# Reading a minibinder interface on an Aquabacterium response regulator

A lone histidine, set in a loop near a patch of leucine, valine and alanine, marks our site on a response regulator from Aquabacterium sp. Every structure and binding outcome here is computed, and none is measured.

The target, possibly one domain of the protein: MADRPTIVSGLTTAPALLDPAAVASPSAPEPGAGVGAEAANVEARRRVEGAVQVLLIEDLPRVQQILRDVVEEPSLYEVCAVADGEAQAIADFDRLQPHAVIIDLKLRQGSGLGFLQAVRARKLAVQPLLIVITNHALPVLETACRQAGADHFLDKSRDLGRLRGLMDQAFGRA

The starting 63-residue minibinder: MSPEERERLYRRQEREFMAELRIALEGMVRDGDISEDFKRNMMRGMRRIFEAQQEERRRRRAQ

Co-folded model of the target and the binder:
């Protein structure tokens, strides 16, 4: 208790928050109908037909199985691959074009943040749903992930039960 | 604010964020929660994100 580092107020001002265009990677044109880029992604996700394809990025086999059990639902959600490292995850992402990705930050090789950066660099016309889940839900890590394009940042010990609901909302399955 | 002044502001904020991220990650390494390799990978990932944002700002100013 007494030796915890103090997180000071400087973490509340992230550089990307001062430049909204830099946060969103705005290279792809969006359908114009008075709807913003985030709203256009929501509409595209609601139009996914059949099972939503989900990539899991997690290096521990027991946790991989737990996440699969939470995510998979016949006809609604299918885990299309499981990657245990950054390079594998990027390769699987490019090959499979999943609609959603569940991302642990700690990986056997690389990091989930490196994966997020790689997806952002693709400048996709329709963004996948990007959900980070971690054992270390610190404000600075959440800020880093959201700046990298994460849609949600979840604490693995508290928020696992929220995962399905977030996907249901994003893909119109509620 | 001139474009040059705005860019200096963004670069300062990026440096400050990187310093705070390093402090948090160093604490986690010290506590045994993460490895030095993981800290290095996270720092590299965030640096690449800022570099991409810097390039995008530069490209927008050139238009």
């Amino acid at each position: 208790m007494a030796d915890r580092p103090t997180i000071v107020s400087g973490l509340t001002t992230a550089p990307a928050l001062l430049d909204p265009a830099a946060v969103a990677s705005p290279s792809a044109p969006e359908p114009g109908a008075g709807v913003g880029a985030e709203a256009a992604n929501v509409e595209a996700r609601r139009r996914v037909e059949g099972a939503v394809q989900v990539l899991l990025i997690e290096d521990l086999p027991r946790v991989q199985q737990i996440l699969r059990d939470v995510v998979e639902e016949p006809s609604l959600y299918e885990v299309c691959a499981v990657a245990d490292g950054e390079a594998q995850a990027i390769a699987d992402f490019d090959r499979l074009q999943p609609h959603a990705v569940i991302i642990d930050l700690k990986l056997r090789q690389g990091s989930g943040l490196g994966f997020l950066q790689a997806v952002r660099a693709r400048k996709l016309a329709v963004q996948p749903l990007l959900i980070v889940i971690t054992n270390h839900a610190l404000p600075v890590l959440e800020t880093a992930c959201r700046q990298a394009g994460a849609d949600h940042f979840l604490d693995k010990s508290r928020d696992l039960g929220r995962l399905r609901g977030l996907m249901d909302q994003a893909f119109g399955r509620a | 604010m001139s474009p040059e002044e705005r860019e200096r502001l963004y670069r300062r904020q990026e440096r400050e964020f990187m310093a705070e991220l390093r402090i948090a990650l160093e604490g986690m390494v010290r506590d045994g929660d993460i490895s030095e390799d993981f800290k290095r990978n996270m720092m590299r990932g965030m640096r690449r994100i800022f570099e991409a944002q810097q390039e995008e700002r530069r490209r927008r100013r050139a238009q």

The binder meets the target with two helices and the loop between them. Each design mutates the parent sequence, the best so far, and is compared with it.

## Q13W+E20T+M42W

Binder Q13 and E20, in helix 1, rest on target L18 and L11; M42, in helix 2, meets target S111 and L113. Is this variant a weaker or stronger partner?

Result: Weaker, the prediction says. The pose shifts, W13 moves to target P20, and T20 only grazes V140. W42 reaches a broad patch including target L105, L141 and A144, so extra packing alone guarantees nothing.

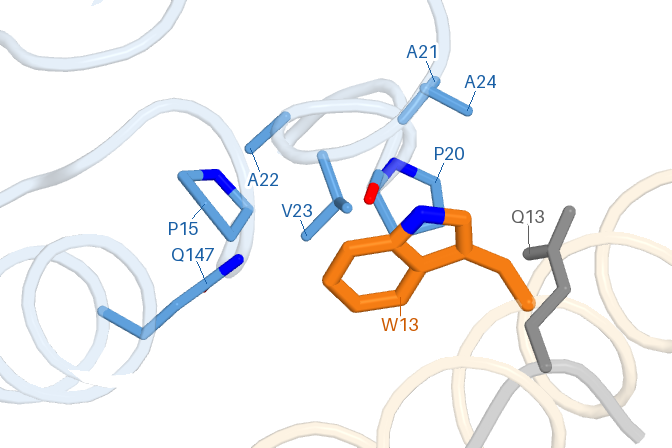
Q13W near target P15, P20 and A22, with the old side chain gray, the new one orange and target residues blue. These views use one predicted model apiece and draw its polar contacts as dashes; the text goes by what most predictions agree on, which may be fewer bonds.

## Q13M

Now binder Q13, lying against target L18, changes alone. Is affinity likely to rise or fall?

Result: It is predicted to fall. M13 trades target L18 for P15, an exchange that does not clearly explain the loss.

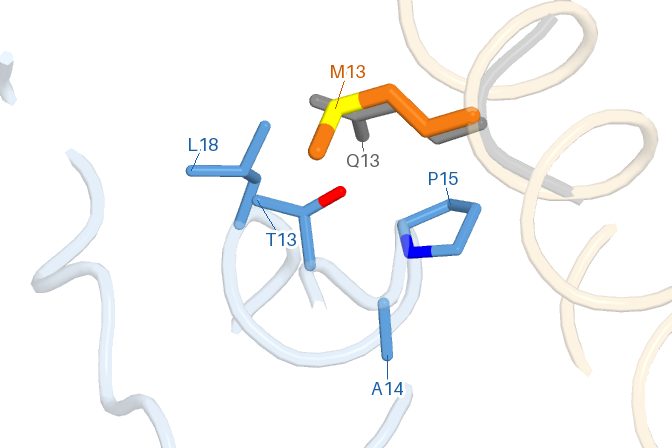
Q13M with target P15 and L18.

## Q53K

Binder Q53, in helix 2, brushes target A22, R120 and Q147. Which direction does binding move?

Result: Upward, as modelled. K53 packs against target R120 and Q147 and hydrogen-bonds to Q147, including its backbone. That anchoring probably outweighs the repulsion from R120. Q53K joins the parent sequence.

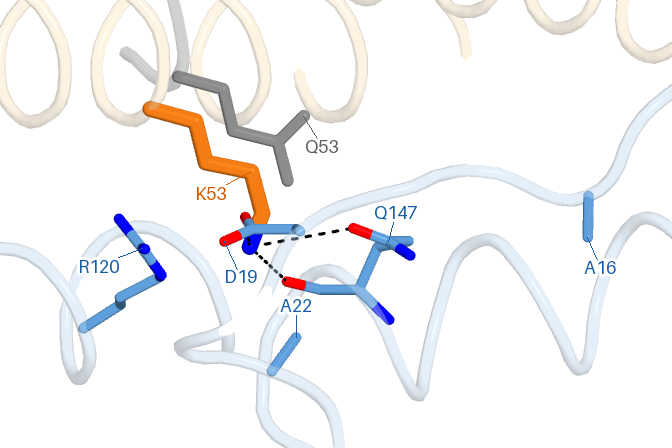
Q53K with target A22, R120 and Q147.

## A24G+R59N

Binder A24, in helix 1, grazes target V140, while R59, in helix 2, sits near the like-charged target K123. Would these mutations tighten or loosen the grip?

Result: Loosen it, by prediction. Neither new residue keeps a steady contact, although binder E56 gains a salt bridge with K123. Glycine may destabilize the helix, but its effect is not isolated.

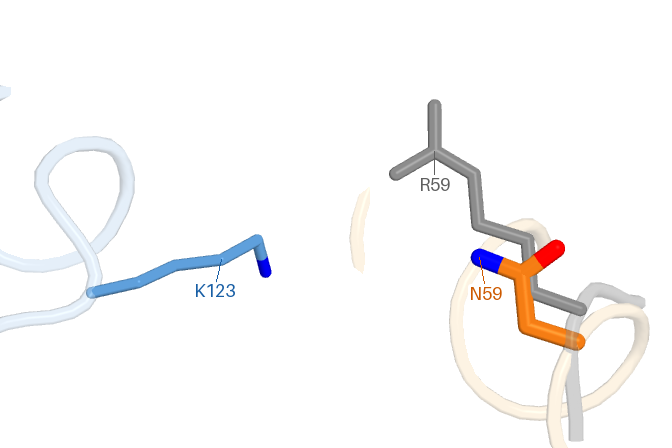
R59N with target K123.

## N41K

Binder N41, in helix 2, hydrogen-bonds to the backbone of target G110. What should we expect relative to the parent sequence?

Result: Binding is likely impaired. K41 still touches G110 but loses the hydrogen bond, suggesting that a short polar side chain fits this loop better.

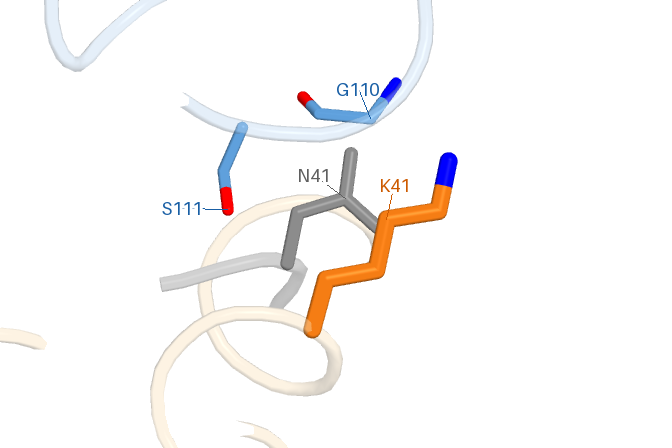
N41K with target G110 and S111.

## F38Y

Binder F38, in helix 2, lies against target L105 and K106. Does the variant retain less affinity?

Result: Yes, far less is predicted. Y38 keeps both neighbours while the pose shifts. The hydroxyl may make the ring too long here, though the contacts do not explain so large a loss.

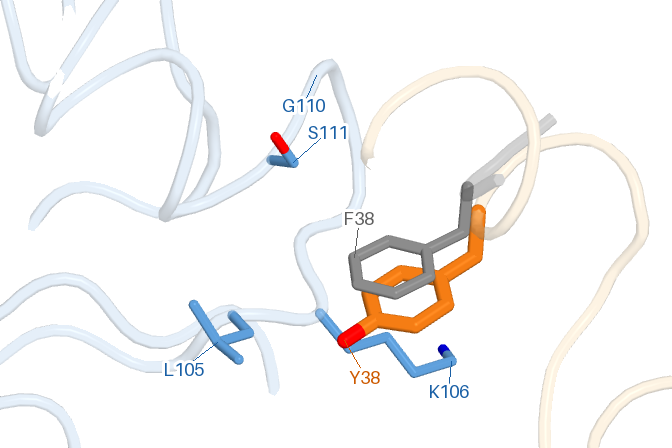
F38Y with target L105 and K106.

## E14S

Binder E14, in helix 1, makes only glancing contact with target L17. Does serine make a weaker or stronger partner?

Result: Much weaker, in the model. S14 has no steady contact, the binder shifts, and its N41 loses the bond to target G110. Serine's lower helix propensity may matter more than the small contact lost.

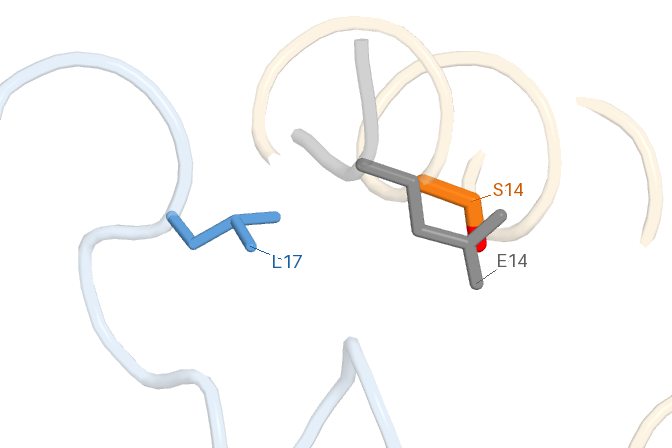
E14S with target L17.

## E20V+L21M+E56W

In helix 1, binder E20 touches target L11 and V140, and L21 also meets V140. In helix 2, E56 forms a salt bridge with target R120. Is affinity gained or lost?

Result: Likely lost. In a shifted pose, V20 makes only faint contacts, M21 extends to target L141 and A144, and W56 meets P29. Losing the salt bridge, along with binder K53's packing against R120, may outweigh those additions.

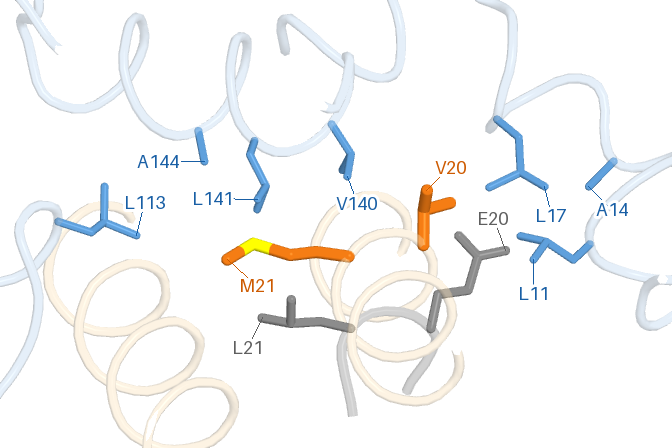
E20V+L21M with target L11, V140, L141 and A144.

## I49Y+K53D

Binder I49, in helix 2, nestles among target L113, Q117 and A148, while K53 holds Q147. Which way does binding move?

Result: Sharply downward in the prediction, and the binder can no longer be placed reliably. Tyrosine may crowd its site, and aspartate cannot donate a hydrogen bond to Q147's backbone; either could be responsible.

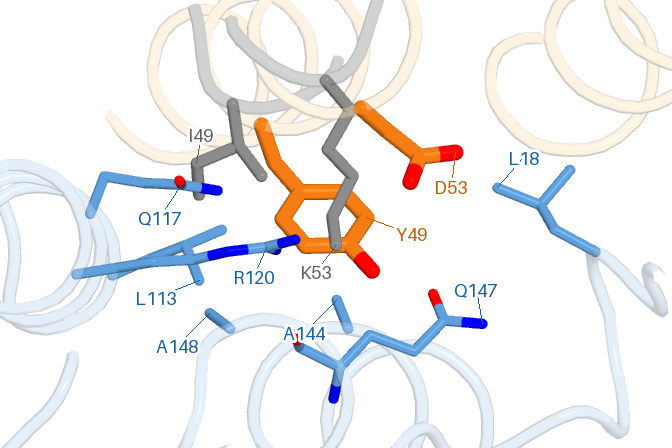
I49Y+K53D with target L113, Q117, R120, Q147 and A148.

## K53H

Binder K53 bonds to target Q147 beside the positive R120. Would histidine tighten or loosen the grip?

Result: Neither, the model suggests. H53 keeps the bond to Q147's backbone and adds one to that of target A22. Hydrogen bonding seems more important here than a full positive charge. The parent sequence keeps lysine.

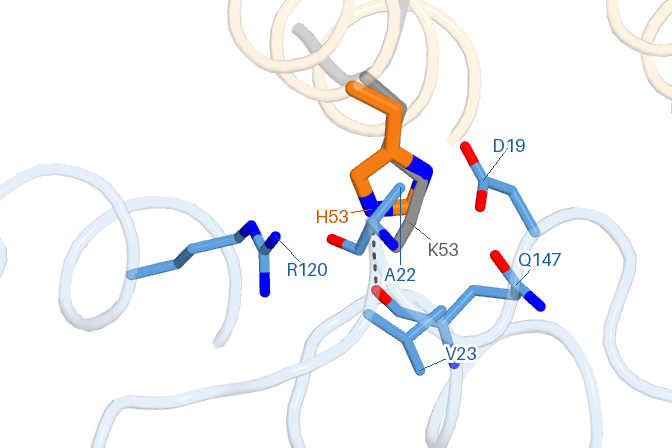
K53H with target A22, R120 and Q147.

## F17L+I49V+R60A

Binder F17, in helix 1, covers target L17, V140, T143 and A144. In helix 2, I49 meets target L113, Q117 and A148, and R60 has no steady partner. What outcome do we expect?

Result: Likely improved binding. Binder L17 retains target T143, V49 retains Q117 and A148, and A60 stays free. As the pose shifts, binder F50 gains target Q147 and E56 pairs with K123. Smaller side chains may let the helices settle better, but no single mutation earns the credit. All three are carried forward.

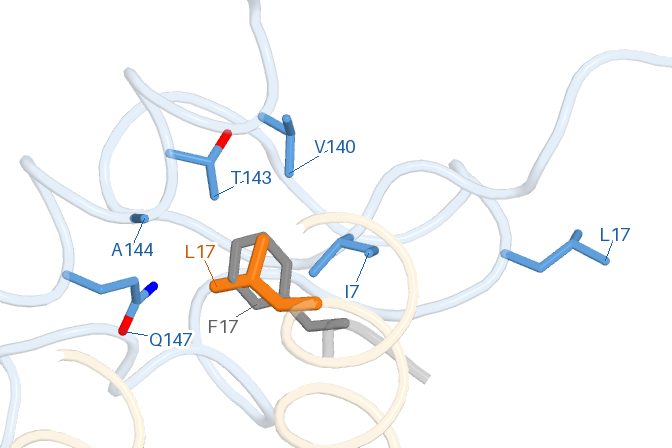
F17L with target L17, V140, T143 and A144.

## E16W+M46Y+R48Q

Binder E16, in helix 1, has no steady contact. In helix 2, M46 rests on target L113 and A144, and R48 on Q117. Is less affinity retained?

Result: Yes, less is expected. W16 finds no partner, Y46 adds target Q147, and Q48 only skims Q117. The pose shifts and binder L17 leaves target T143, perhaps because tyrosine needs more room.

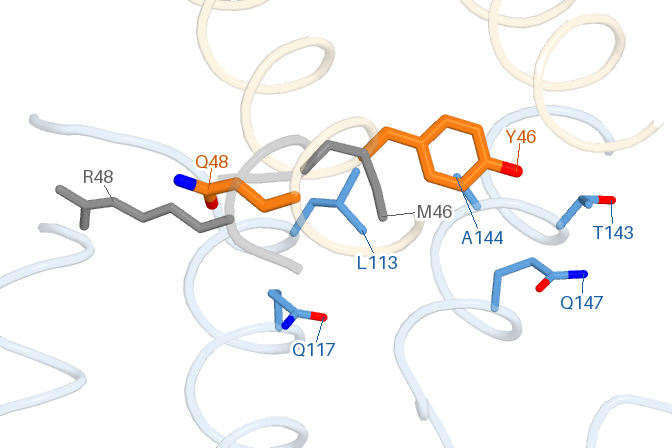
M46Y+R48Q with target L113, Q117, A144 and Q147.

## F50A

Binder F50, in helix 2, leans on target Q147. Is the alanine variant a weaker or stronger partner?

Result: Weaker, as computed. A50 loses that contact and the pose shifts. The ring probably supplies packing that a methyl group cannot.

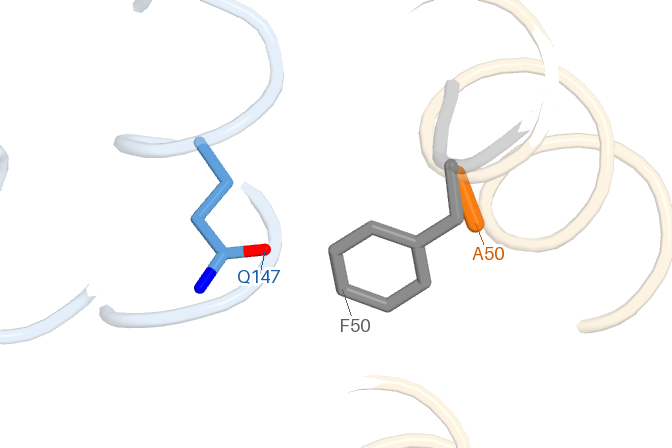
F50A with target Q147.

## R6F

Binder R6, early in helix 1, has no lasting contact with the target. Does affinity rise or fall?

Result: Likely neither; predicted affinity holds. F6 reaches target A24, but this peripheral contact apparently adds little. The parent sequence stays.

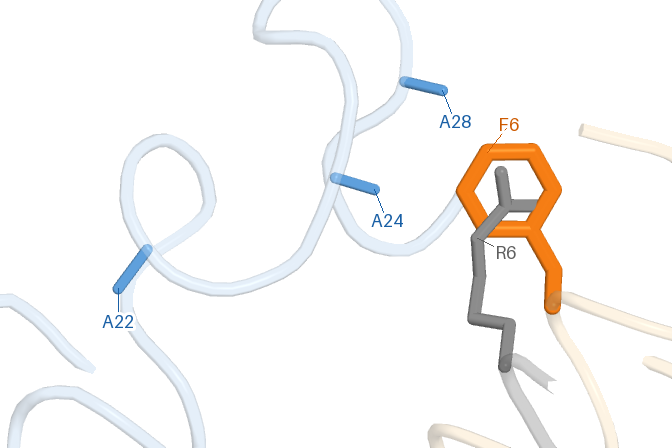
R6F with target A22, A24 and A28.

## F38E+N41D

Binder F38 meets target L105, K106 and S111, while N41 bonds to the backbone of G110. Where does binding go?

Result: Upward, by prediction. In a shifted pose, E38 forms a salt bridge with target K106 despite the nearby acidic D59. D41 keeps the G110 bond, and its backbone bonds to S111. Matching this loop's charge and hydrogen-bonding groups plausibly helps, though the mutations are not separated. Both enter the parent sequence.

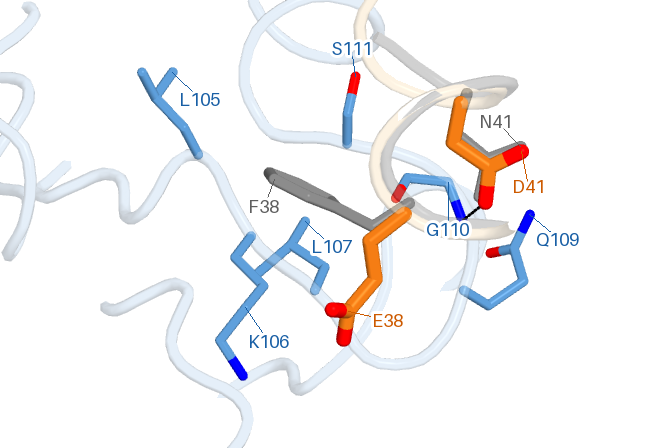
F38E+N41D with target K106, G110 and S111.

## G45T

Binder G45, in helix 2, scarcely reaches target S111, L113, G114 and Q117. Would threonine tighten or loosen the grip?

Result: Tighten it, the model indicates. T45 packs against target L113 and Q117, and binder M42 regains L113 as the pose adjusts. A small side chain probably fills a gap that glycine leaves. G45T is kept.

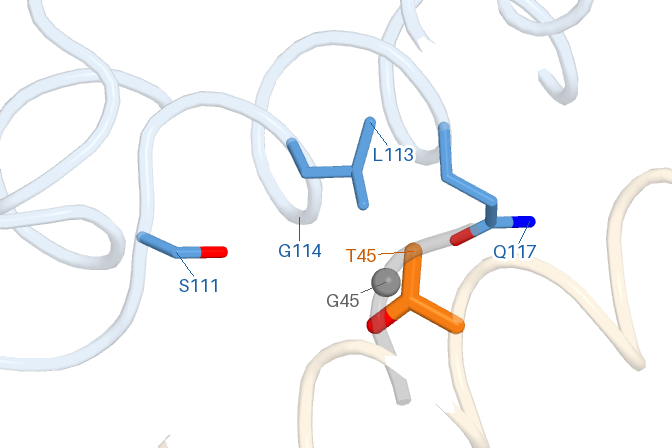
G45T with target L113, G114 and Q117.

## E20K+K53N

Binder E20 touches target V140; K53 packs against target R120 and Q147 and bonds to the latter's backbone. How should this variant compare?

Result: Binding is likely impaired. The pose shifts, with K20 still on V140. N53 hydrogen-bonds to R120 and Q147 but loses the packing and the backbone bond. That may be the cost, although the charge reversal at binder position 20 could contribute.

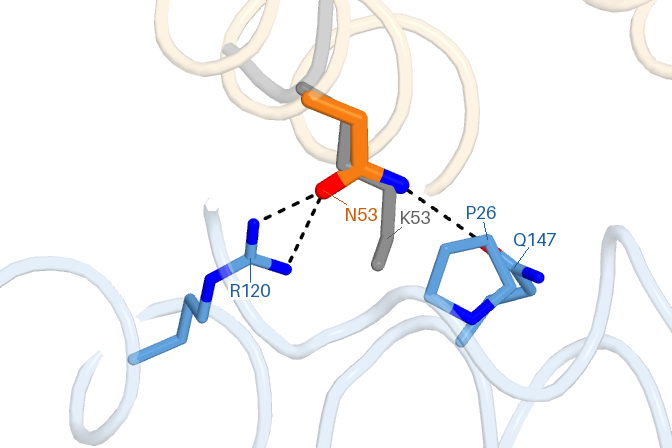
K53N with target R120 and Q147.

## K53R

Binder K53 again starts against target R120, bonded to Q147's backbone. Does arginine retain less affinity?

Result: No, about the same is predicted. In a shifted pose, R53 preserves that bond and adds a salt bridge with target E30, while remaining near R120. The shared backbone bond may explain the tie. Lysine stays.

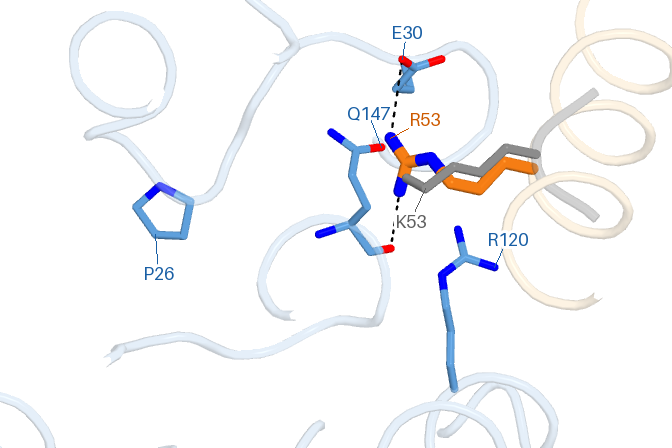
K53R with target E30, R120 and Q147.

## What this target wants

The best design overall carries F17L+F38E+N41D+G45T+I49V+K53K's parent change, that is, seven mutations from the start: F17L+F38E+N41D+G45T+I49V+Q53K+R60A. Its modelled interface is confident, and its predicted binding is far better than the starting design's.

Its sequence: MSPEERERLYRRQERELMAELRIALEGMVRDGDISEDEKRDMMRTMRRVFEAKQEERRRARAQ

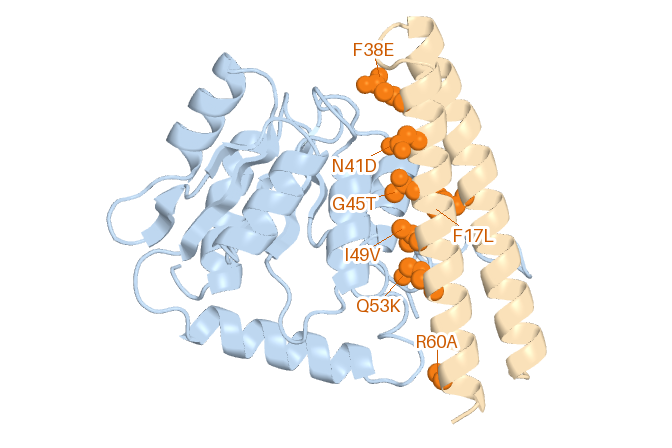
The final complex, with the target pale blue, the binder pale orange and side chains that differ from the start as orange spheres.

The predictions favor moderately sized side chains over the target's hydrophobic patch. Binder L17 and L21 cover target V140, while binder M42, T45, M46 and V49 span target L113, Q117, A144 and A148. Position 45 prefers threonine to glycine, and position 50 benefits from a ring against target Q147.

Around that patch, they favor well-placed polar groups. Binder position 53 suits a donor that reaches the backbone of target Q147: lysine, histidine or arginine. Glutamates at binder 38 and 56 pair with target K106 and R120. Position 41 appears to prefer a short polar residue, although D41 ends up near the like-charged target E86.

The predictions argue against tyrosine at binder 38, serine at 14, methionine at 13, lysine at 41 and alanine at 50. Bulky aromatics at 42, 46 and 49 also warrant caution, though each appears only alongside other mutations.